# An antibody Fv against a Streptomyces YozE SAM-like domain

The binder covers a loop and the neighboring helices of the YozE SAM-like domain-containing protein from Streptomyces. The loop presents an aspartate, a leucine and an asparagine, while the helices mix arginines with small polar and hydrophobic side chains.

Target sequence: MNDTADFTRWLKSHTDELNRLGSFARAVANDPHWPAAATVETYREYLEGRGAAPEVIDTLRQAWNEFQHQPHSH

Starting antibody Fv: VH: QVQLVQSGAEVKKPGASVKVSCKASGYISPGLFIHWVRQAPGQGLEWMGRILVFFNKIKYAPRLQDRVTMTRDTSTSTVYMELSSLRSEDTAVYYCARLDLTLFINKEYWGQGTTVTVSS VL: DVVMTQSPLSLPVTLGQPASISCKSSQSLLNKQGEQMLNWFQQRPGQSPRRLIYEASIRDSGVPDRFSGSGSGTDFTLKISRVEAEDVGVYYCMQILKTPHTFGQGTRLEIK

Here is the predicted structure of the unmutated complex.
């Protein structure tokens, strides 16, 4: 499994995409309270606590899956 | 909460320029797309362009790209749209909008609109 | 540019009756991720636009469930199951697949 600190960095590299992943990346980049170096469950709880729609939670799950299946990048 | 407040109405002569401001209030930074959309009297909506504020990445509608300039001032959470070489057909209400067009993680906000009238 | 064509342009409806608005694009709005890059907006008289539907079929938060969107590819539909007086206004589809982003001409909904 990849390091959770790397997930946020990977996500922020997608900020100019015109799709759900891009929308999510831009929201994270614009959120000063986004949890640092956390598990996907912590991110989900954070988003749900702020009233995120189910589509946002689905996007987190899909982004996490995509991150974990990417080639080695360090 | 978060609001987009635009500058007031403008009356201009043909050939002049207009600069409309769009200021975000509240604690949310303008790190998302800010779009500019205009609407001539009795007409539909026309997309003019967008700026991804945090990264200063801009796309203009090709029809307007030689006359429109979008800028930002991150210290004041303000975005500007300047339209030059004004013509009578530029008479419209100009809207700024903070939206992410595919996902609702950040709520959409529209400015109240700025009426620009171009007349001799 | 992707051309968006709405029909009808004027839609008088009896209060309480259904309404249906068609939007057709000059090319498919399906992106590589399988998302339909089509939004619907409502503009009430004298107001700024308001998003109703995104990704062709997903209702925005706070939008009444009498509004629904459907369609894929090039053909999209906005439906109102029972028109209410507050629904008077102009409805726009907007494609967000490519820049420049483009709107349909608008459909003016009126109570007859």
């Amino acid at each position: 499994m990849n390091d959770t600190a790397d997930f946020t960095r990977w996500l922020k590299s997608h900020t100019d995409e015109l799709n759900r992943l891009g929308s999510f990346a831009r929201a994270v980049a614009n959120d000063p309270h986004w949890p640092a170096a956390a598990t996907v469950e912590t991110y989900r709880e954070y988003l749900e606590g702020r009233g995120a729609a189910p589509e946002v939670i689905d996007t987190l799950r899909q982004a996490w899956n995509e991150f974990q299946h990417q080639p080695h990048s360090h | 909460q978060v609001q987009l407040v635009q500058s007031g109405a403008e009356v201009k002569k043909p050939g002049a320029s207009v600069k409309v401001s769009c200021k975000a209030s509240g604690y949310i930074s303008p790190g998302l797309f800010i779009h500019w959309v205009r609407q001539a009297p009795g007409q539909g909506l026309e997309w003019m362009g967008r700026i991804l504020v945090f990264f200063n990445k801009i796309k203009y509608a090709p029809r307007l790209q030689d006359r429109v300039t979008m800028t930002r001032d991150t210290s004041t959470s303000t975005v500007y749209m300047e339209l030059s070489s004004l013509r009578s057909e530029d008479t419209a209400v100009y809207y700024c909008a903070r939206l992410d067009l595919t996902l609702f993680i950040n709520k959409e906000y529209w400015g109240q609109g700025t009426t620009v009238t171009v007349s001799s | 540019d992707v051309v968006m064509t709405q029909s009808p342009l004027s839609l008088p409806v009896t209060l309480g009756q259904p309404a249906s608005i068609s939007c057709k694009s000059s090319q498919s709005l399906l992106n590589k991720q399988g998302e339909q890059m089509l939004n619907w907006f409502q503009q009430r008289p004298g107001q700024s636009p308001r998003r109703l539907i995104y990704e062709a079929s997903i209702r925005d938060s706070g939008v009444p469930d009498r509004f629904s969107g459907s369609g894929s590819g090039t053909d999209f539909t906005l439906k109102i199951s029972r028109v209410e007086a507050e629904d008077v206004g102009v409805y726009y589809c907007m494609q967000i697949l490519k820049t420049p982003h483009t709107f349909g001409q608008g459909t003016r909904l009126e109570i007859k």

Binder residues are marked HC for the heavy chain or LC for the light chain, and numbering is sequential along each chain. All structures and changes in binding described here are computational predictions, not measurements. Each variant is made from the running best and compared with it.

## The light-chain rim

LC I58N, in CDR-L2, is computed to be unfavorable. The isoleucine rests against target E55, whereas the asparagine variant cannot be placed reliably on the target. A polar amide may be a poor substitute for a branched hydrocarbon beside the glutamate's methylene groups. The starting design remains the running best.

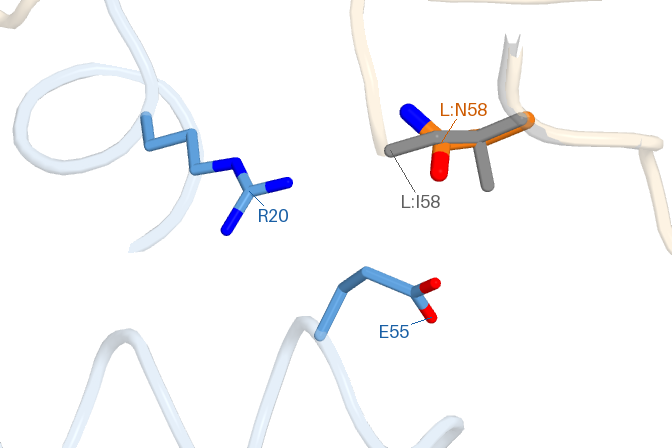
LC I58N overlaid on the earlier pose near target R20 and E55, with the old side chain gray, the new one orange and target residues blue. These views use one predicted model apiece and draw its polar contacts as dashes; the discussion ignores those that don't recur across predictions.

LC N31S, in CDR-L1, is computed to be about neutral. The asparagine only grazes target L18 and N19, so shortening it may give up little, although the variant's binding geometry is uncertain. The edit is not kept.

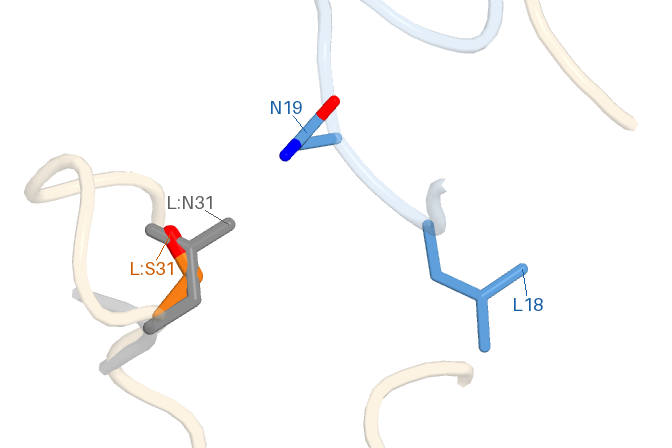
LC N31S overlaid on the earlier pose, beside target L18 and N19.

## The heavy-chain loops over the helices

HC G31Q with HC L101W is expected to give a much stronger binder. In CDR-H1, the glycine's backbone hydrogen bond to target N30 gives way to glutamine hydrogen bonds with target R26 and with both the side chain and backbone of S23. In CDR-H3, the leucine has no stable partner, while the larger tryptophan lies against target N19 and R20.

The binder also shifts. HC P30 meets target N30, and HC F33 and HC R50 reach target D16. The salt bridge from HC K57 to target D16 is lost, as is the packing of HC F55 on target T15 and of HC D100 on target S23. Added hydrogen bonding, a broad aromatic surface and the new placement could all contribute. Both edits enter the running best.

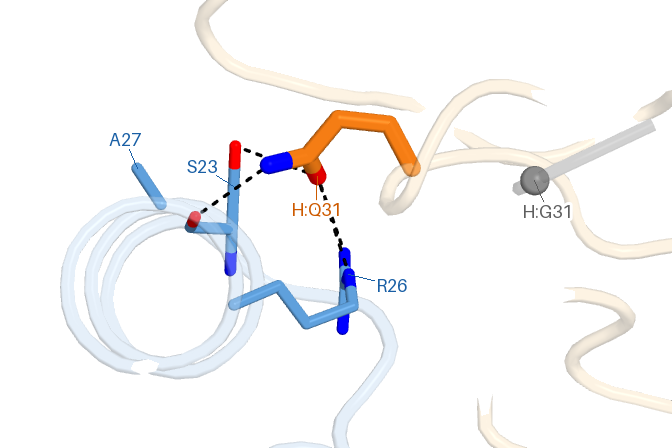
HC G31Q near target S23, R26 and A27, with the old binder overlaid on the new pose.

The pair HC L103Q and LC E55M is computed to be strongly unfavorable. HC L103 nestles among target R20, S23, F24, E55 and T59, and LC E55 forms a salt bridge with target R20. The variant has no dependable placement. It puts an amide into a partly hydrophobic site and removes a charge partner, and either could be responsible. Neither edit is kept.

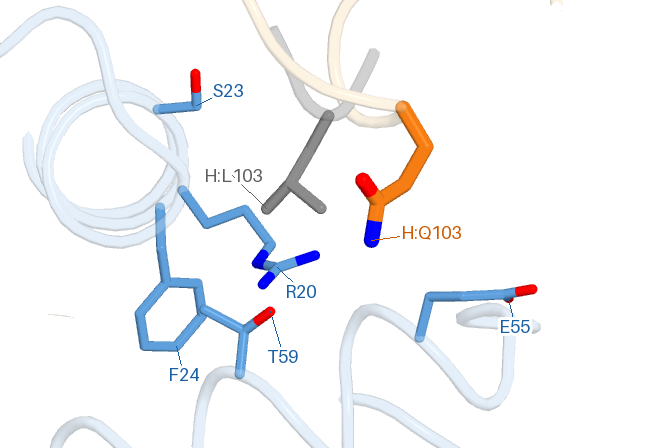
HC L103Q among target R20, S23, F24, E55 and T59.

With HC F33A and HC L52F, the Fv is expected to be a much weaker binder. HC F33 spans target D16, L18 and R26, and HC L52 also leans on that arginine. The new contacts cannot be assigned with confidence. Alanine removes a broad packing surface, and a ring at HC 52 may not fit where leucine does. The pair is discarded.

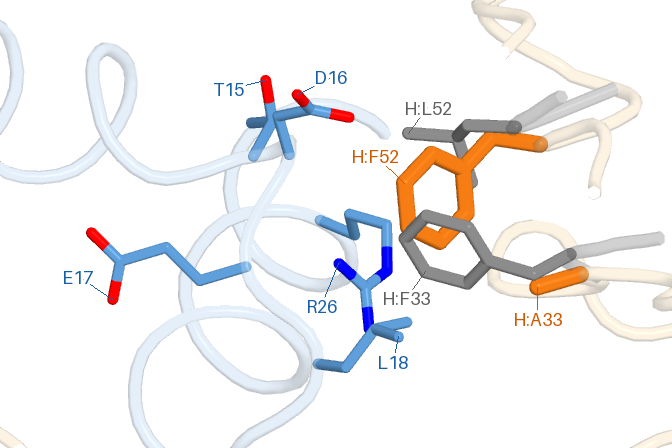
HC L52F and HC F33A with target T15, D16, E17, L18 and R26.

HC L103K alone is computed to be highly unfavorable. The leucine's seat beside target F24 is replaced by no well-defined arrangement. Lysine could in principle pair with target E55, but it would also bring a positive charge near target R20 and into a partly sheltered site. This suggests a need for nonpolar packing, and leucine stays.

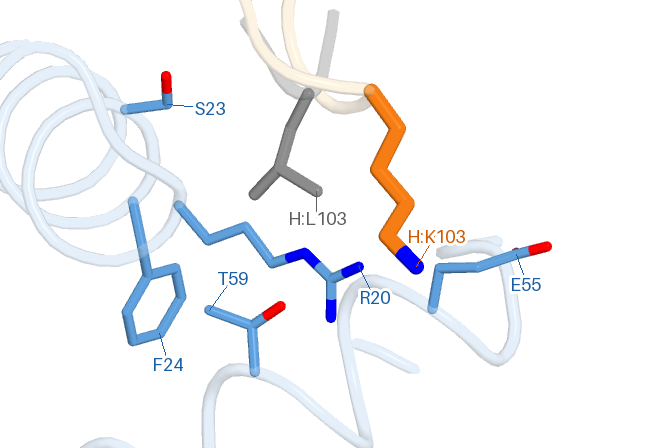
HC L103K among target R20, S23, F24, E55 and T59.

HC F54Y, in CDR-H2, is expected to make a much weaker binder. The phenylalanine lies against target N30, while the tyrosine variant finds no reliable position. Only a hydroxyl is added, which might be crowded or lack a partner, but the contacts do not explain so large an effect. Phenylalanine is retained.

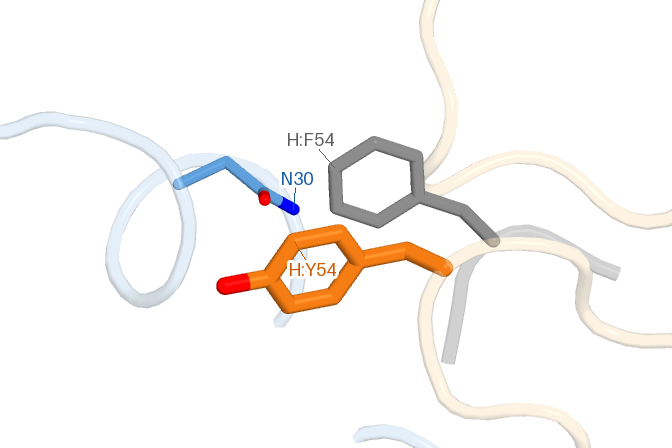
HC F54Y beside target N30.

Combining HC L52D with HC F55Y is computed to be very unfavorable. Both original side chains press against target R26, and HC F55 also covers target A29. Aspartate might seem a natural partner for arginine, yet no clear binding mode emerges. Target R26 may be better served here by nonpolar contact along its side chain, though the tyrosine could also be at fault. Both edits are dropped.

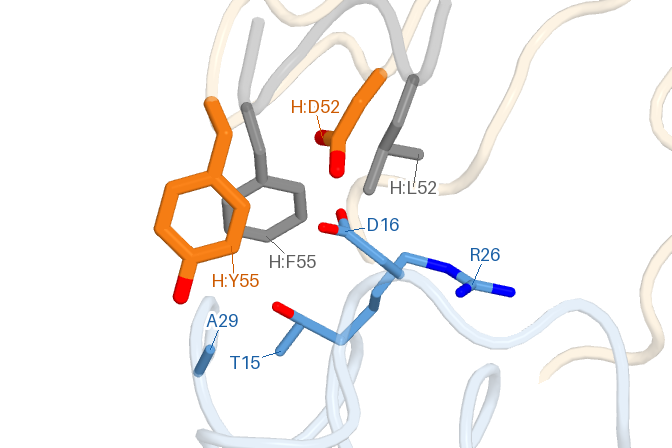
HC F55Y and HC L52D with target T15, D16, R26 and A29.

## The target loop and the helix beside it

LC M37R, in CDR-L1, is computed to be favorable. Methionine rests on target N19, whereas arginine hydrogen-bonds to the backbone of target L18. Loops often leave carbonyl groups exposed, and a long hydrogen-bond donor plausibly takes advantage of one.

Elsewhere, LC Q33 gains contact with target R20, while LC E35 and LC E55 lose their salt bridges to it and HC F33 leaves target D16. The predicted gain despite these losses suggests that the salt bridges are dispensable in this setting. LC M37R joins the running best.

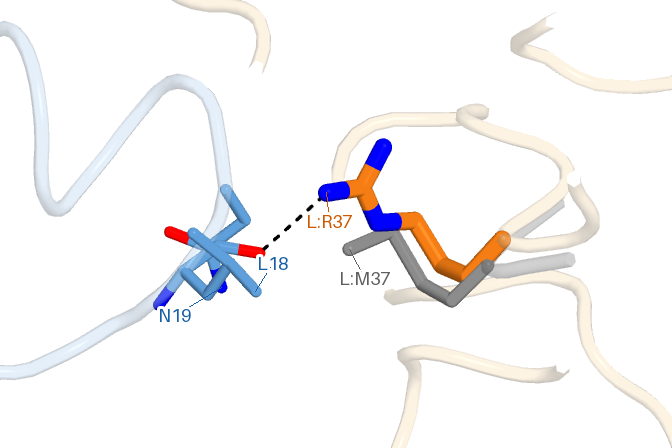
LC M37R beside target L18 and N19.

The variant carrying HC Q31D, HC F54M and LC R37M is expected to be a much weaker binder. Aspartate only brushes target S23 and R26, losing the glutamine's hydrogen bonds. HC M54 packs against target N30, which the phenylalanine now hardly reaches. LC M37 trades the bond to the target L18 backbone for contact with N19, and both light-chain salt bridges to target R20 return. Lost hydrogen bonds are a plausible cause, but each edit's share is unknown. None is kept.

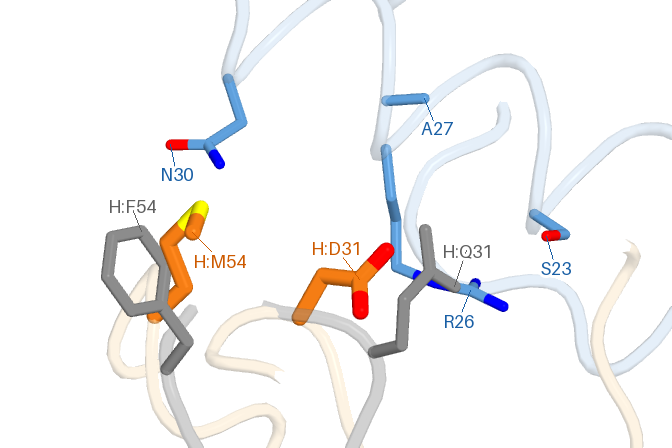
HC Q31D and HC F54M with target S23, R26, A27 and N30.

Together, HC R50K, HC T102L and LC R37D are computed to be strongly unfavorable. HC R50 bonds to the backbone of target D16 and touches L18, LC R37 bonds to the target L18 backbone, and HC T102 skims target S23 and R26. The variant's placement is unresolved. Lysine has less reach than arginine and aspartate cannot donate the same bond, so the hold on the loop may fail, with the new leucine's role unclear. The running best is unchanged.

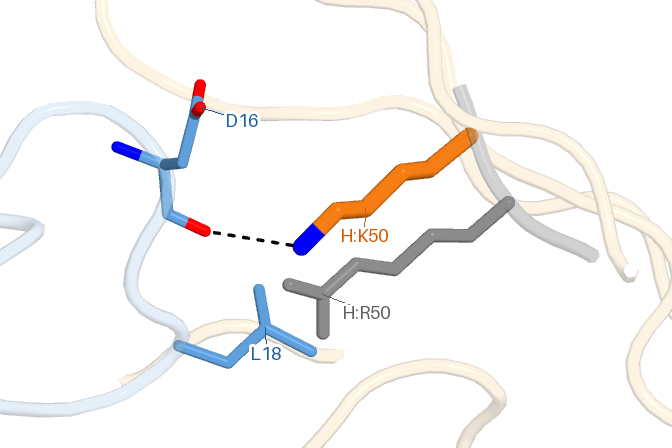
HC R50K beside target D16 and L18.

## CDR-H3 and its neighboring loops

Reverting both HC Q31G and HC W101L is expected to yield a much weaker binder. The glutamine hydrogen-bonds to target S23 and R26, while the tryptophan has no persistent target contact in the running best. Without them, the Fv has no trustworthy docked position. Losing the glutamine's bonds may matter in this background, and the reversions are set aside.

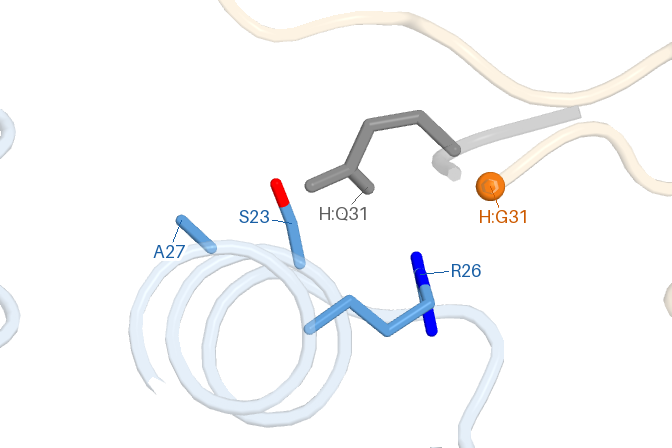
HC Q31G overlaid on the earlier pose, near target S23, R26 and A27.

HC W101L by itself is computed to be unfavorable. Neither side chain holds a steady contact with the target, and LC E35 regains its salt bridge to target R20, so the contacts do not explain the loss. Tryptophan may help shape CDR-H3 in this sequence, and it stays. The drop is smaller than with the double reversion, suggesting that HC Q31 also contributes here.

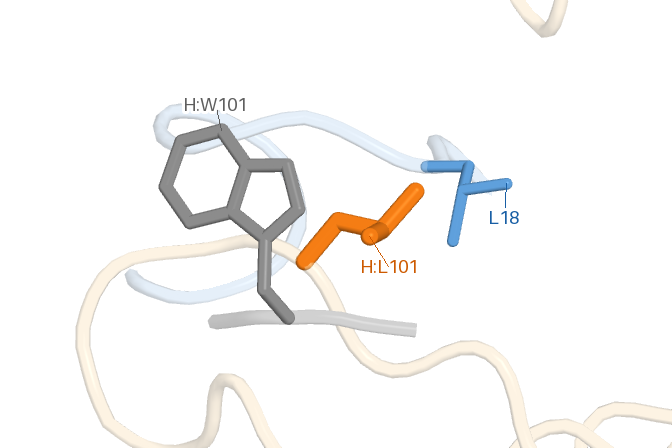
HC W101L near target L18.

HC D100G paired with LC R37N is computed to be highly unfavorable. Glycine gives up the aspartate's packing against target L18, and the short asparagine just grazes that leucine without bonding to its backbone. HC W101 and LC E35 gain contacts with target R20, but HC Q31 packs less against target R26. A looser hold on the target loop and a more flexible CDR-H3 are both possible causes. Neither edit carries forward.

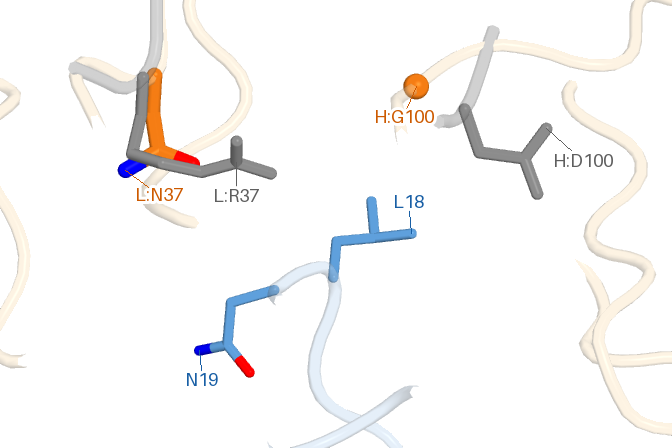
LC R37N and HC D100G beside target L18 and N19.

HC R50K, HC L52E and HC F55Y together are expected to produce a much weaker binder. The original CDR-H2 residues link target D16 and L18 in the loop with R26 and A29 in the helix, and the variant cannot be positioned with confidence. Again an acid at HC 52 fares poorly, but it never appears without HC F55Y, so the effects cannot be separated. All three edits are left out.

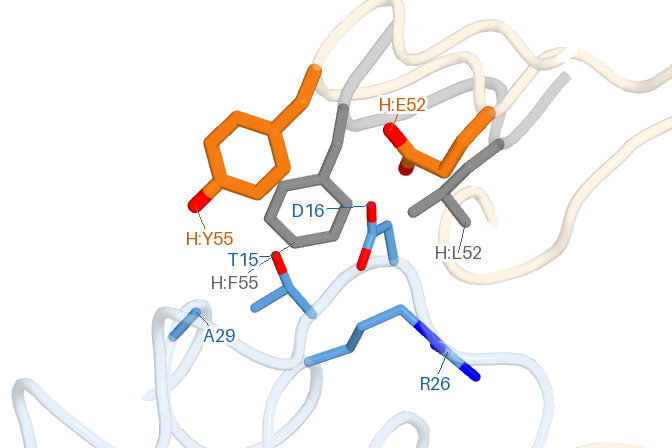
HC F55Y and HC L52E overlaid on the earlier pose, with target T15, D16, R26 and A29.

The combination of HC R50K and HC L103S is computed to be very unfavorable. The arginine holds the backbone of target D16, and the leucine fills the site around target S23 and F24. Where their replacements sit is uncertain. A small polar serine would probably leave that site underfilled, in keeping with the other polar edits at HC 103, although the lysine may add to the loss. The running best stands.

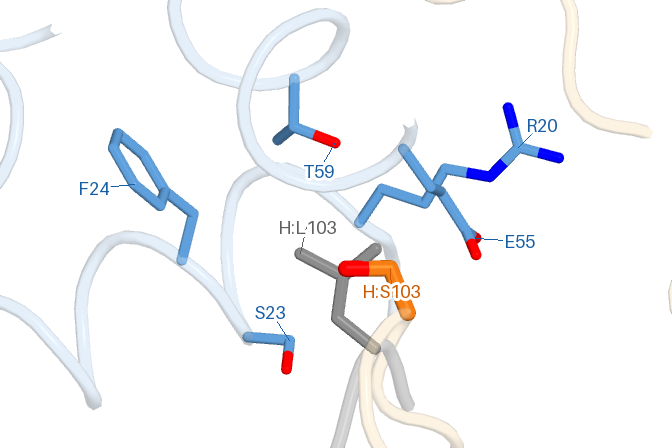
HC L103S among target R20, S23, F24, E55 and T59.

With HC Q31G, HC W101L and HC E108M, the Fv is expected to be a stronger binder. Glycine loses the glutamine's hydrogen bonds and only brushes target R26, while HC L101 settles on target L18 where tryptophan had no steady partner. HC L103 gains target V56 but loses its backbone bond to S23, HC F104 exchanges target A27 for A53, and LC K32 reaches target E66.

The same two reversions are strongly unfavorable in the prediction without HC E108M, so that edit makes the difference in this background. Yet neither glutamate nor methionine at HC 108 steadily touches the target. The effect is presumably indirect, perhaps through the way the base of CDR-H3 positions its hydrophobic tip. This variant becomes the running best.

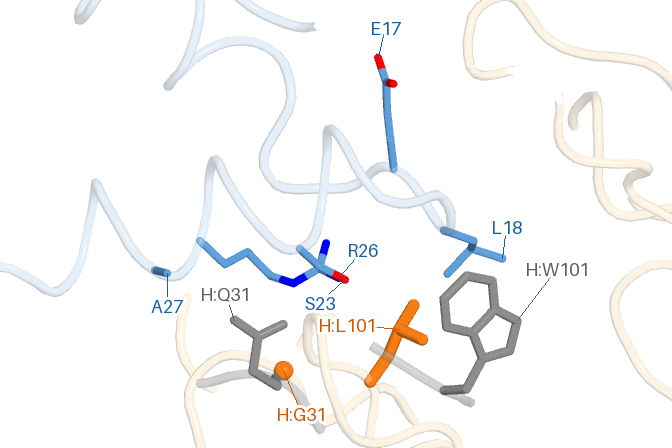
HC Q31G and HC W101L with target E17, L18, S23, R26 and A27.

## The interface as a whole

That last variant is the best overall and is expected to be a much stronger binder than the starting design. It differs from the start only by LC M37R and HC E108M.

Final design: VH: QVQLVQSGAEVKKPGASVKVSCKASGYISPGLFIHWVRQAPGQGLEWMGRILVFFNKIKYAPRLQDRVTMTRDTSTSTVYMELSSLRSEDTAVYYCARLDLTLFINKMYWGQGTTVTVSS VL: DVVMTQSPLSLPVTLGQPASISCKSSQSLLNKQGEQRLNWFQQRPGQSPRRLIYEASIRDSGVPDRFSGSGSGTDFTLKISRVEAEDVGVYYCMQILKTPHTFGQGTRLEIK

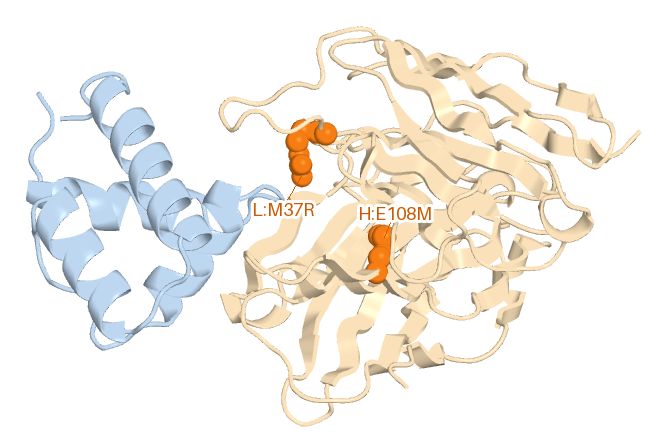
The whole final complex, with the target pale blue, the binder pale orange and side chains that differ from the start as orange spheres.

At the target loop, the predictions favor long hydrogen-bond donors aimed at the backbone: LC R37 for target L18 and, on less direct evidence, HC R50 for target D16. The side chain of target L18 is surrounded by HC F33, HC L101, LC I96 and LC H101, while polar LC Q33 and acidic LC E35 engage target N19 and R20.

On the helices, the predictions favor hydrophobic side chains. Leucine at HC 103 sits among target R20, S23, F24 and V56, with HC F104 against target A53 and V56. HC F33, HC L52 and HC F55 pack around target R26, and HC F54 meets target N30. Glutamine at HC 31 and tryptophan at HC 101 help while HC 108 is glutamate, but glycine and leucine serve well once it is methionine.

Single edits argue against lysine at HC 103, tyrosine at HC 54 and asparagine at LC 58. Combined edits argue, less specifically, against acids at HC 52, neutral polar residues at HC 103, stripping the side chain from HC F33 or HC D100, and shortening the loop-binding arginines. Although this surface carries many charges, its predicted preference is for backbone hydrogen bonds and close nonpolar packing over additional salt bridges.